# Reading a nanobody interface, mutation by mutation

The target was an antibiotic biosynthesis monooxygenase family protein from Streptacidiphilus, or possibly one domain of it.

Target sequence: MTAVDSAADAGLVRVLLRMEVRPGTEADFEQTWLEIGRRIAEQPANLGQQLVRSTTDPHVYFVVTDWADETSFRTFELSAPHQENRAALNRFRVAGEMTVTRLVHRLEVAS

Starting nanobody sequence: EVQLVESGGGVVQPGGSLRLSCVASRILTDSSLNAWYRQTPGNQRDWLATIYGTSFTGYADSVKGRFTVSRDNAKNTVYLQMNSLRPEDTALYYCRDGWHDYWGQGTLVTVSS

The target's site combined a helical surface, including Arg74, Leu78, Gln83, Arg86 and Asn90, with strand residues such as Leu17, Ala95 and Met98. Numbering runs sequentially along each chain, without an antibody scheme.

All structures and effects here came from computation, not experiment. Each step was compared with the parent, the best design up to that point.

## Step 1: T50M

Our model suggested that T50M greatly hindered recognition of the target. In CDR2, the binder's Thr50 had rested against target Leu78 and Gln83 and hydrogen-bonded to the latter. The variant could not be placed reliably. Methionine is longer and lacks a hydroxyl, so it probably suited this partly polar spot poorly.

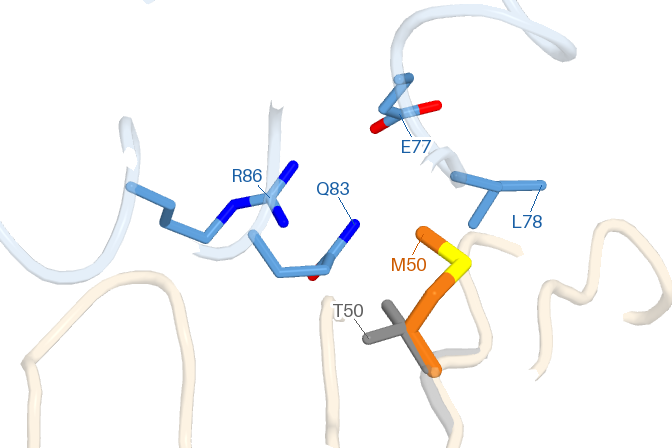
T50M laid onto the parent's pose near target Leu78 and Gln83, with the old side chain gray, the new one orange and target residues blue. The close-ups each come from a single predicted structure, whose polar contacts are dashed; the text follows the consensus of the predictions, so the two can differ.

## Step 2: L33H

In a word, the prediction for L33H was "worse". The binder's Leu33, in CDR1, had leaned on target Arg86, whereas the histidine variant's position was uncertain. Leucine can cover the hydrocarbon stretch of an arginine, which a polar ring may do less well.

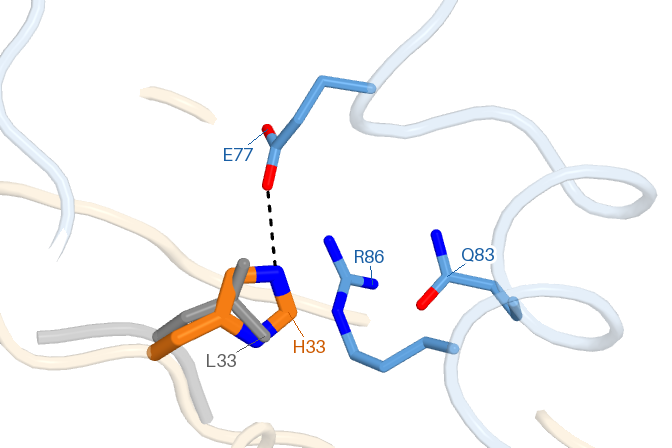
L33H beside target Glu77, Gln83 and Arg86.

## Step 3: G58Q

For G58Q, the computed verdict was strongly destabilizing for binding. The binder's Gly58, in CDR2, had only grazed target Leu78, and no dependable complex emerged with glutamine. Perhaps there was no room for a side chain, or the backbone needed glycine's flexibility.

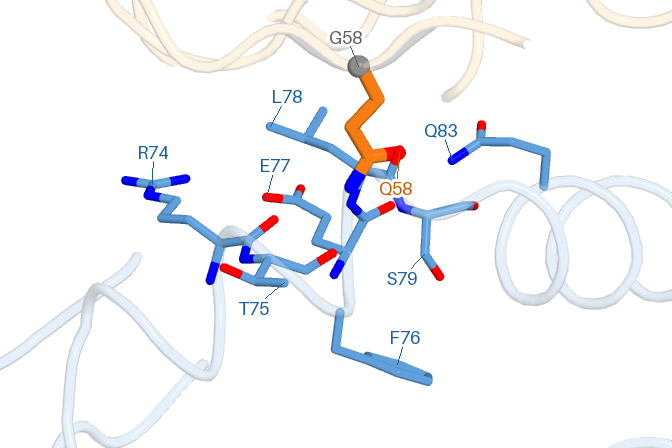
G58Q laid onto the parent's pose near target Glu77, Leu78 and Ser79.

## Step 4: L33V and D101E

The thing to know about L33V with D101E is that the pair greatly weakened the predicted interaction. Binder Leu33 had contacted target Arg86, while Asp101 in CDR3 had lain against target Asn90 and Arg91. Shortening one side chain and lengthening the other left no trustworthy pose, and neither mutation could be blamed alone.

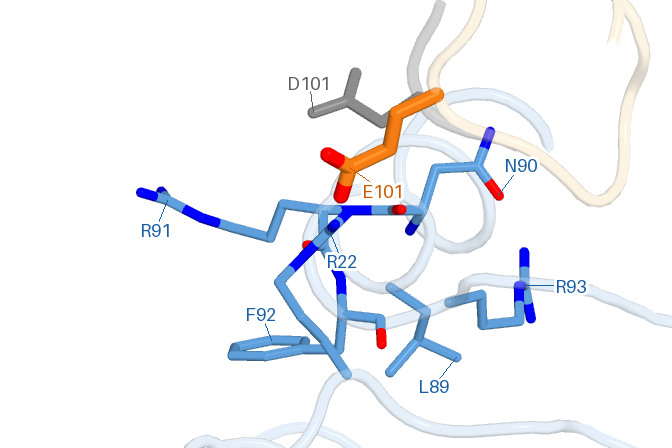
D101E laid onto the parent's pose near target Asn90, Arg91 and Arg93.

## Step 5: R96Q

Swapping in R96Q left the nanobody a stronger predicted binder. This CDR3 position only brushed target Asn90 before and after, but its neighbors rearranged. The backbone hydrogen bond from binder Gly98 moved from target Asn90 to Arg93. Binder Asp101 gained a hydrogen bond to Asn90 and lost contact with Arg91, while binder His100 lost its bond to the target's Val94 backbone.

Removing a positive charge near an arginine-rich surface may have let the loop settle differently. This variant became the parent.

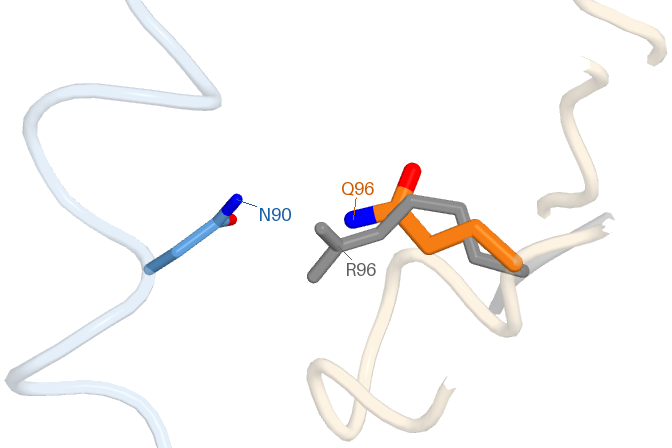
R96Q beside target Asn90.

## Step 6: T57V

With T57V, the binder was expected to bind about as tightly. Threonine and valine are similar in shape, and both merely skimmed target Leu78 from CDR2, so the hydroxyl apparently mattered little. The parent kept Thr57.

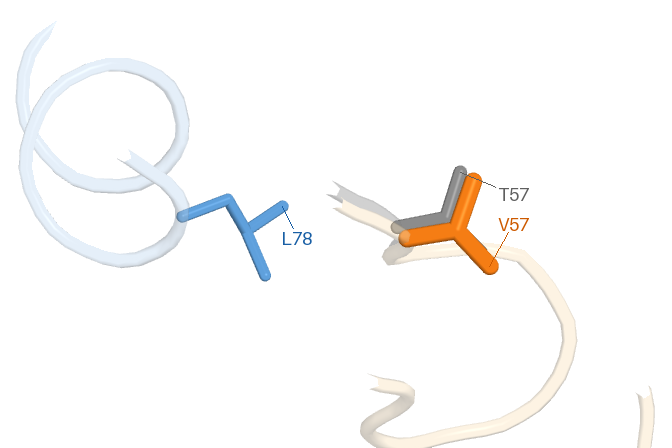
T57V beside target Leu78.

## Step 7: L33I and F56G

Our model suggested that L33I with F56G severely hindered recognition. The binder's Leu33 and Phe56 had lain against target Arg86 and Arg74, respectively, and the variant had no well-defined placement. Deleting the CDR2 ring was a plausible cause, but isoleucine's different branching may also have hurt.

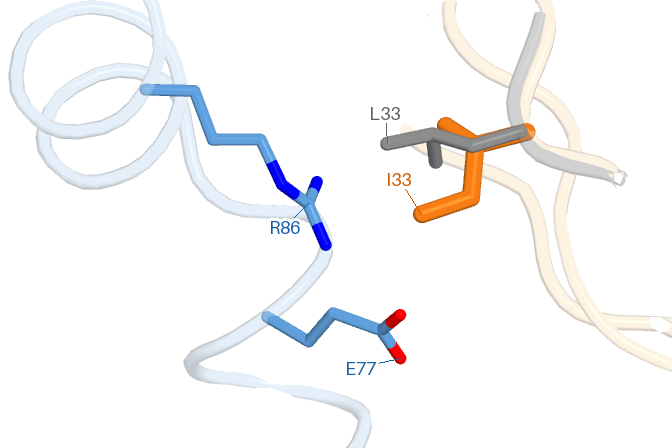
L33I laid onto the parent's pose near target Glu77 and Arg86.

## Step 8: G98Q and W99L

Summed up briefly, G98Q with W99L was predicted to be far worse. In CDR3, binder Gln98 hydrogen-bonded to target Gln83 and touched Arg86, replacing glycine's backbone bond to Arg93. Binder Trp99 had spanned target Leu17, Gly96 and Met98, but the smaller leucine reached only Met98.

Hydrogen bonds also vanished from binder Thr50, Tyr52 and Asp101 to target Gln83, the Met98 backbone and Asn90, respectively. The pair seemed to unsettle the whole interface.

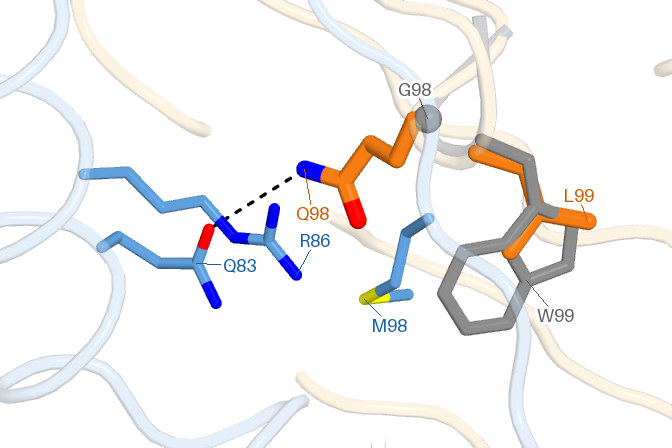
G98Q and W99L near target Gln83, Arg86 and Met98, with the old binder laid onto the new pose.

## Step 9: T50S and F56Y

The computed verdict on T50S with F56Y was destabilizing for binding. Binder Ser50, lacking threonine's methyl group, scarcely reached target Leu78 and Gln83 and lost the hydrogen bond. Binder Tyr56 kept the contact with target Arg74 and added a hydrogen bond to Glu70. The loss at position 50 may have outweighed that gain, though neither mutation was tested alone.

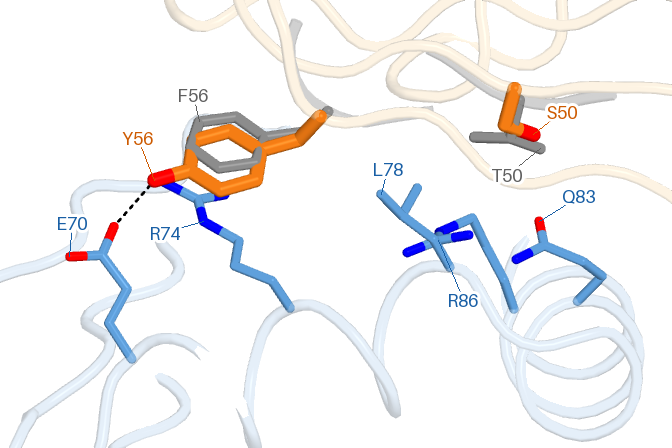
T50S and F56Y among target Glu70, Arg74, Leu78 and Gln83.

## Step 10: S31D

The point about S31D was that it weakened the modelled interaction. Serine and aspartate at this CDR1 position both made only marginal contact with target Met98, so the contacts did not explain the decline.

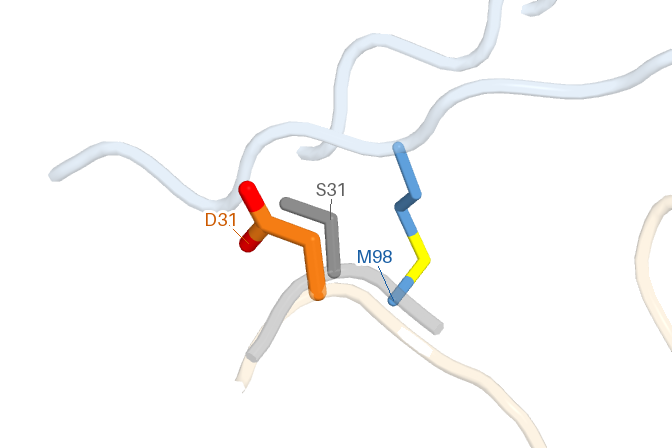
S31D beside target Met98.

## Step 11: H100R

Swapping in H100R gave a stronger predicted binder. Arginine, like histidine, rested on target Ala95 from CDR3, and no salt bridge appeared. Elsewhere, binder Thr50 lost contact with target Leu78. These contacts offered no clear reason for the gain. The new parent carried R96Q and H100R.

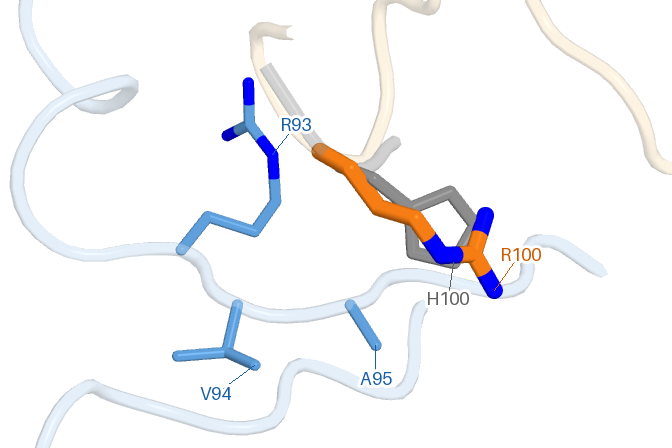
H100R beside target Arg93, Val94 and Ala95.

## Step 12: F56G and D101R

With F56G and D101R, the binder was expected to bind far less tightly. Binder Phe56 had covered target Arg74, and Asp101 had hydrogen-bonded to target Asn90. The variant yielded no convincing complex. Losing the ring could have been responsible, as could bringing a long, positive side chain near the target's arginines.

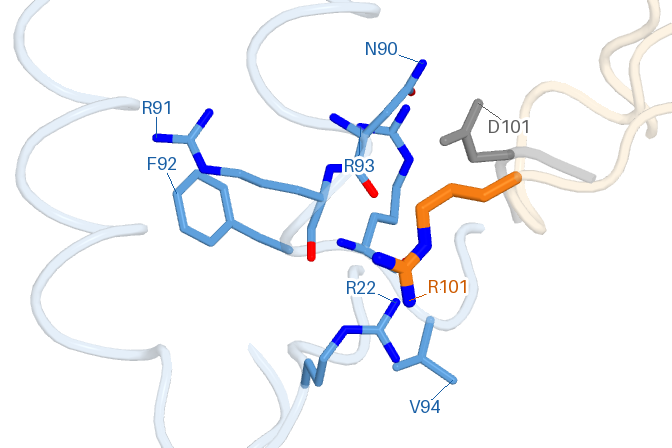
D101R laid onto the parent's pose near target Asn90, Arg91 and Arg93.

## Step 13: T57Y and D101N

Our model suggested that T57Y with D101N enhanced recognition. Binder Tyr57, despite its size, still only grazed target Leu78. Binder Asn101 preserved aspartate's contact and hydrogen bond with target Asn90, suggesting that a negative charge was unnecessary there. Binder Thr50 also regained contact with Leu78. Credit could not be divided between the mutations, and both passed into the parent.

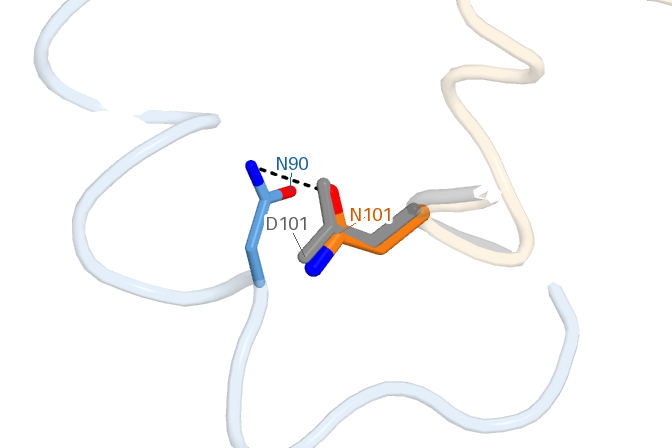
D101N beside target Asn90.

## Step 14: N101Q

Put briefly, the prediction for N101Q was "much worse". Binder Gln101 still touched and hydrogen-bonded to target Asn90, but binder Trp99 lost a backbone hydrogen bond to target Arg93. One extra methylene may have displaced CDR3. A preference for short side chains would also fit the paired results with glutamate and arginine here.

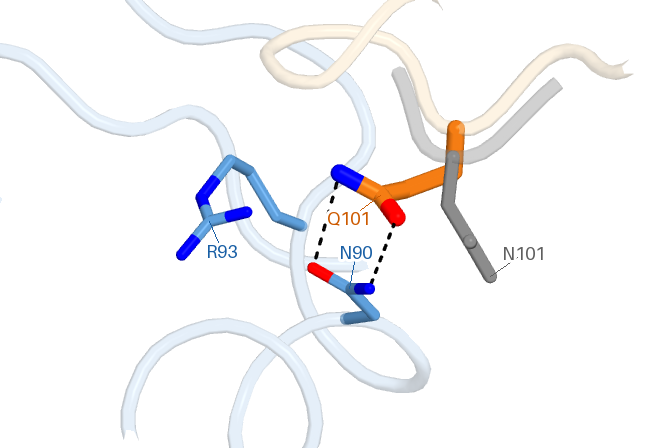
N101Q beside target Asn90 and Arg93.

## Step 15: G58Q

For G58Q on the updated parent, the computed verdict was strongly destabilizing. Binder Gly58 had made only glancing contact with target Leu78, and glutamine again left the placement unresolved. The same result in two backgrounds suggested a local need for space or flexibility.

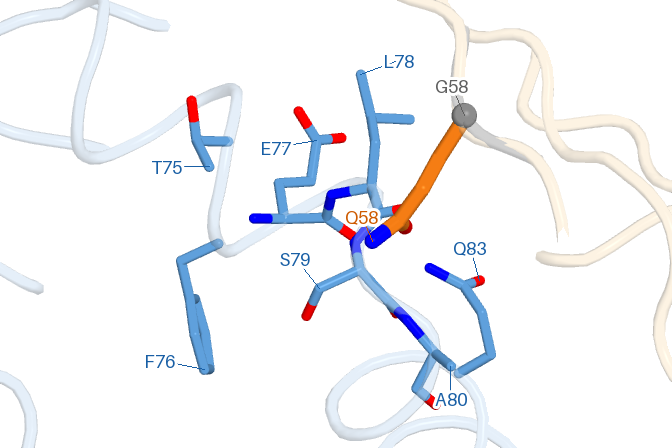
G58Q laid onto the parent's pose near target Leu78, Ser79 and Ala80.

## Step 16: Y52D

The thing to know about Y52D is that it left the predicted interaction essentially alone. In CDR2, binder Tyr52 had contacted target Arg74 and Met98 and hydrogen-bonded to the Met98 backbone. Aspartate instead formed a salt bridge with Arg74, but also sat against the like-charged target Glu77. Binder Thr50 lost its packing with target Gln83. Gains and losses apparently cancelled, and the parent kept Tyr52.

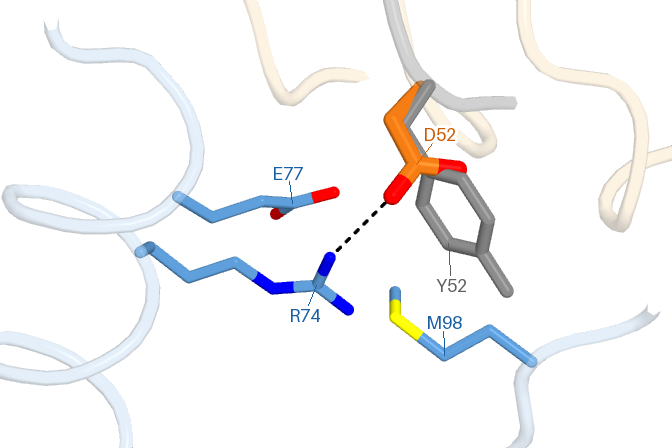
Y52D among target Arg74, Glu77 and Met98.

## Step 17: F56V and R100V

Swapping in F56V and R100V left a far weaker predicted binder. Binder Val56 still met target Arg74, while Val100 touched target Val94 in place of Ala95. Binder Trp99 gained contact with target Glu97, but Thr50 lost its packing with target Gln83, and Asn101 its hydrogen bond to target Asn90. The smaller side chains may have shifted the binder, though their effects could not be separated.

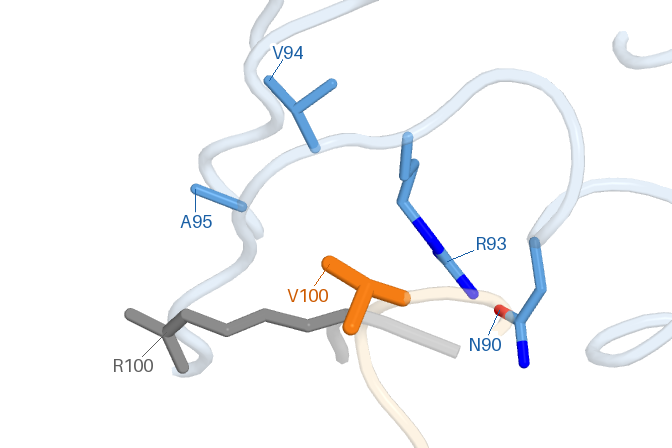
R100V near target Asn90, Arg93, Val94 and Ala95.

## The best design and what the target wanted

The best design came from step 13 and carried T57Y, R96Q, H100R and D101N. It was predicted to be far better than the start, with moderate confidence in its interface.

Final sequence: EVQLVESGGGVVQPGGSLRLSCVASRILTDSSLNAWYRQTPGNQRDWLATIYGTSFYGYADSVKGRFTVSRDNAKNTVYLQMNSLRPEDTALYYCQDGWRNYWGQGTLVTVSS

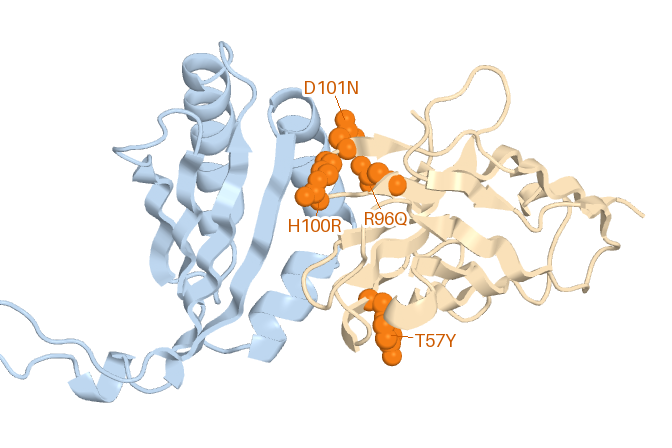
The final complex, with the target pale blue, the binder pale orange and side chains that differ from the start as orange spheres.

Along the target's helical surface, the predictions favored binder Leu33 against Arg86, a small, branched, hydrogen-bonding Thr50 at Leu78 and Gln83, and glycine at position 58. Phe56 covered target Arg74, although it was only ever changed in pairs. Framework Trp47 contacted target Ala80 and Gln83 but went untested. Positions 52 and 57 were more tolerant.

In CDR3, the predictions favored neutral Gln96, Arg100 over target Ala95, and a short polar residue at 101 to bond with target Asn90. They also favored keeping Gly98 and Trp99 together, with their backbones bonded to target Arg93 and the large ring across Leu17, Gly96 and Met98.

The predictions argued against longer side chains at binder positions 50, 58 and 101, histidine at 33 and aspartate at 31. A new hydrogen bond or salt bridge was no guarantee of predicted improvement when existing contacts were lost with it.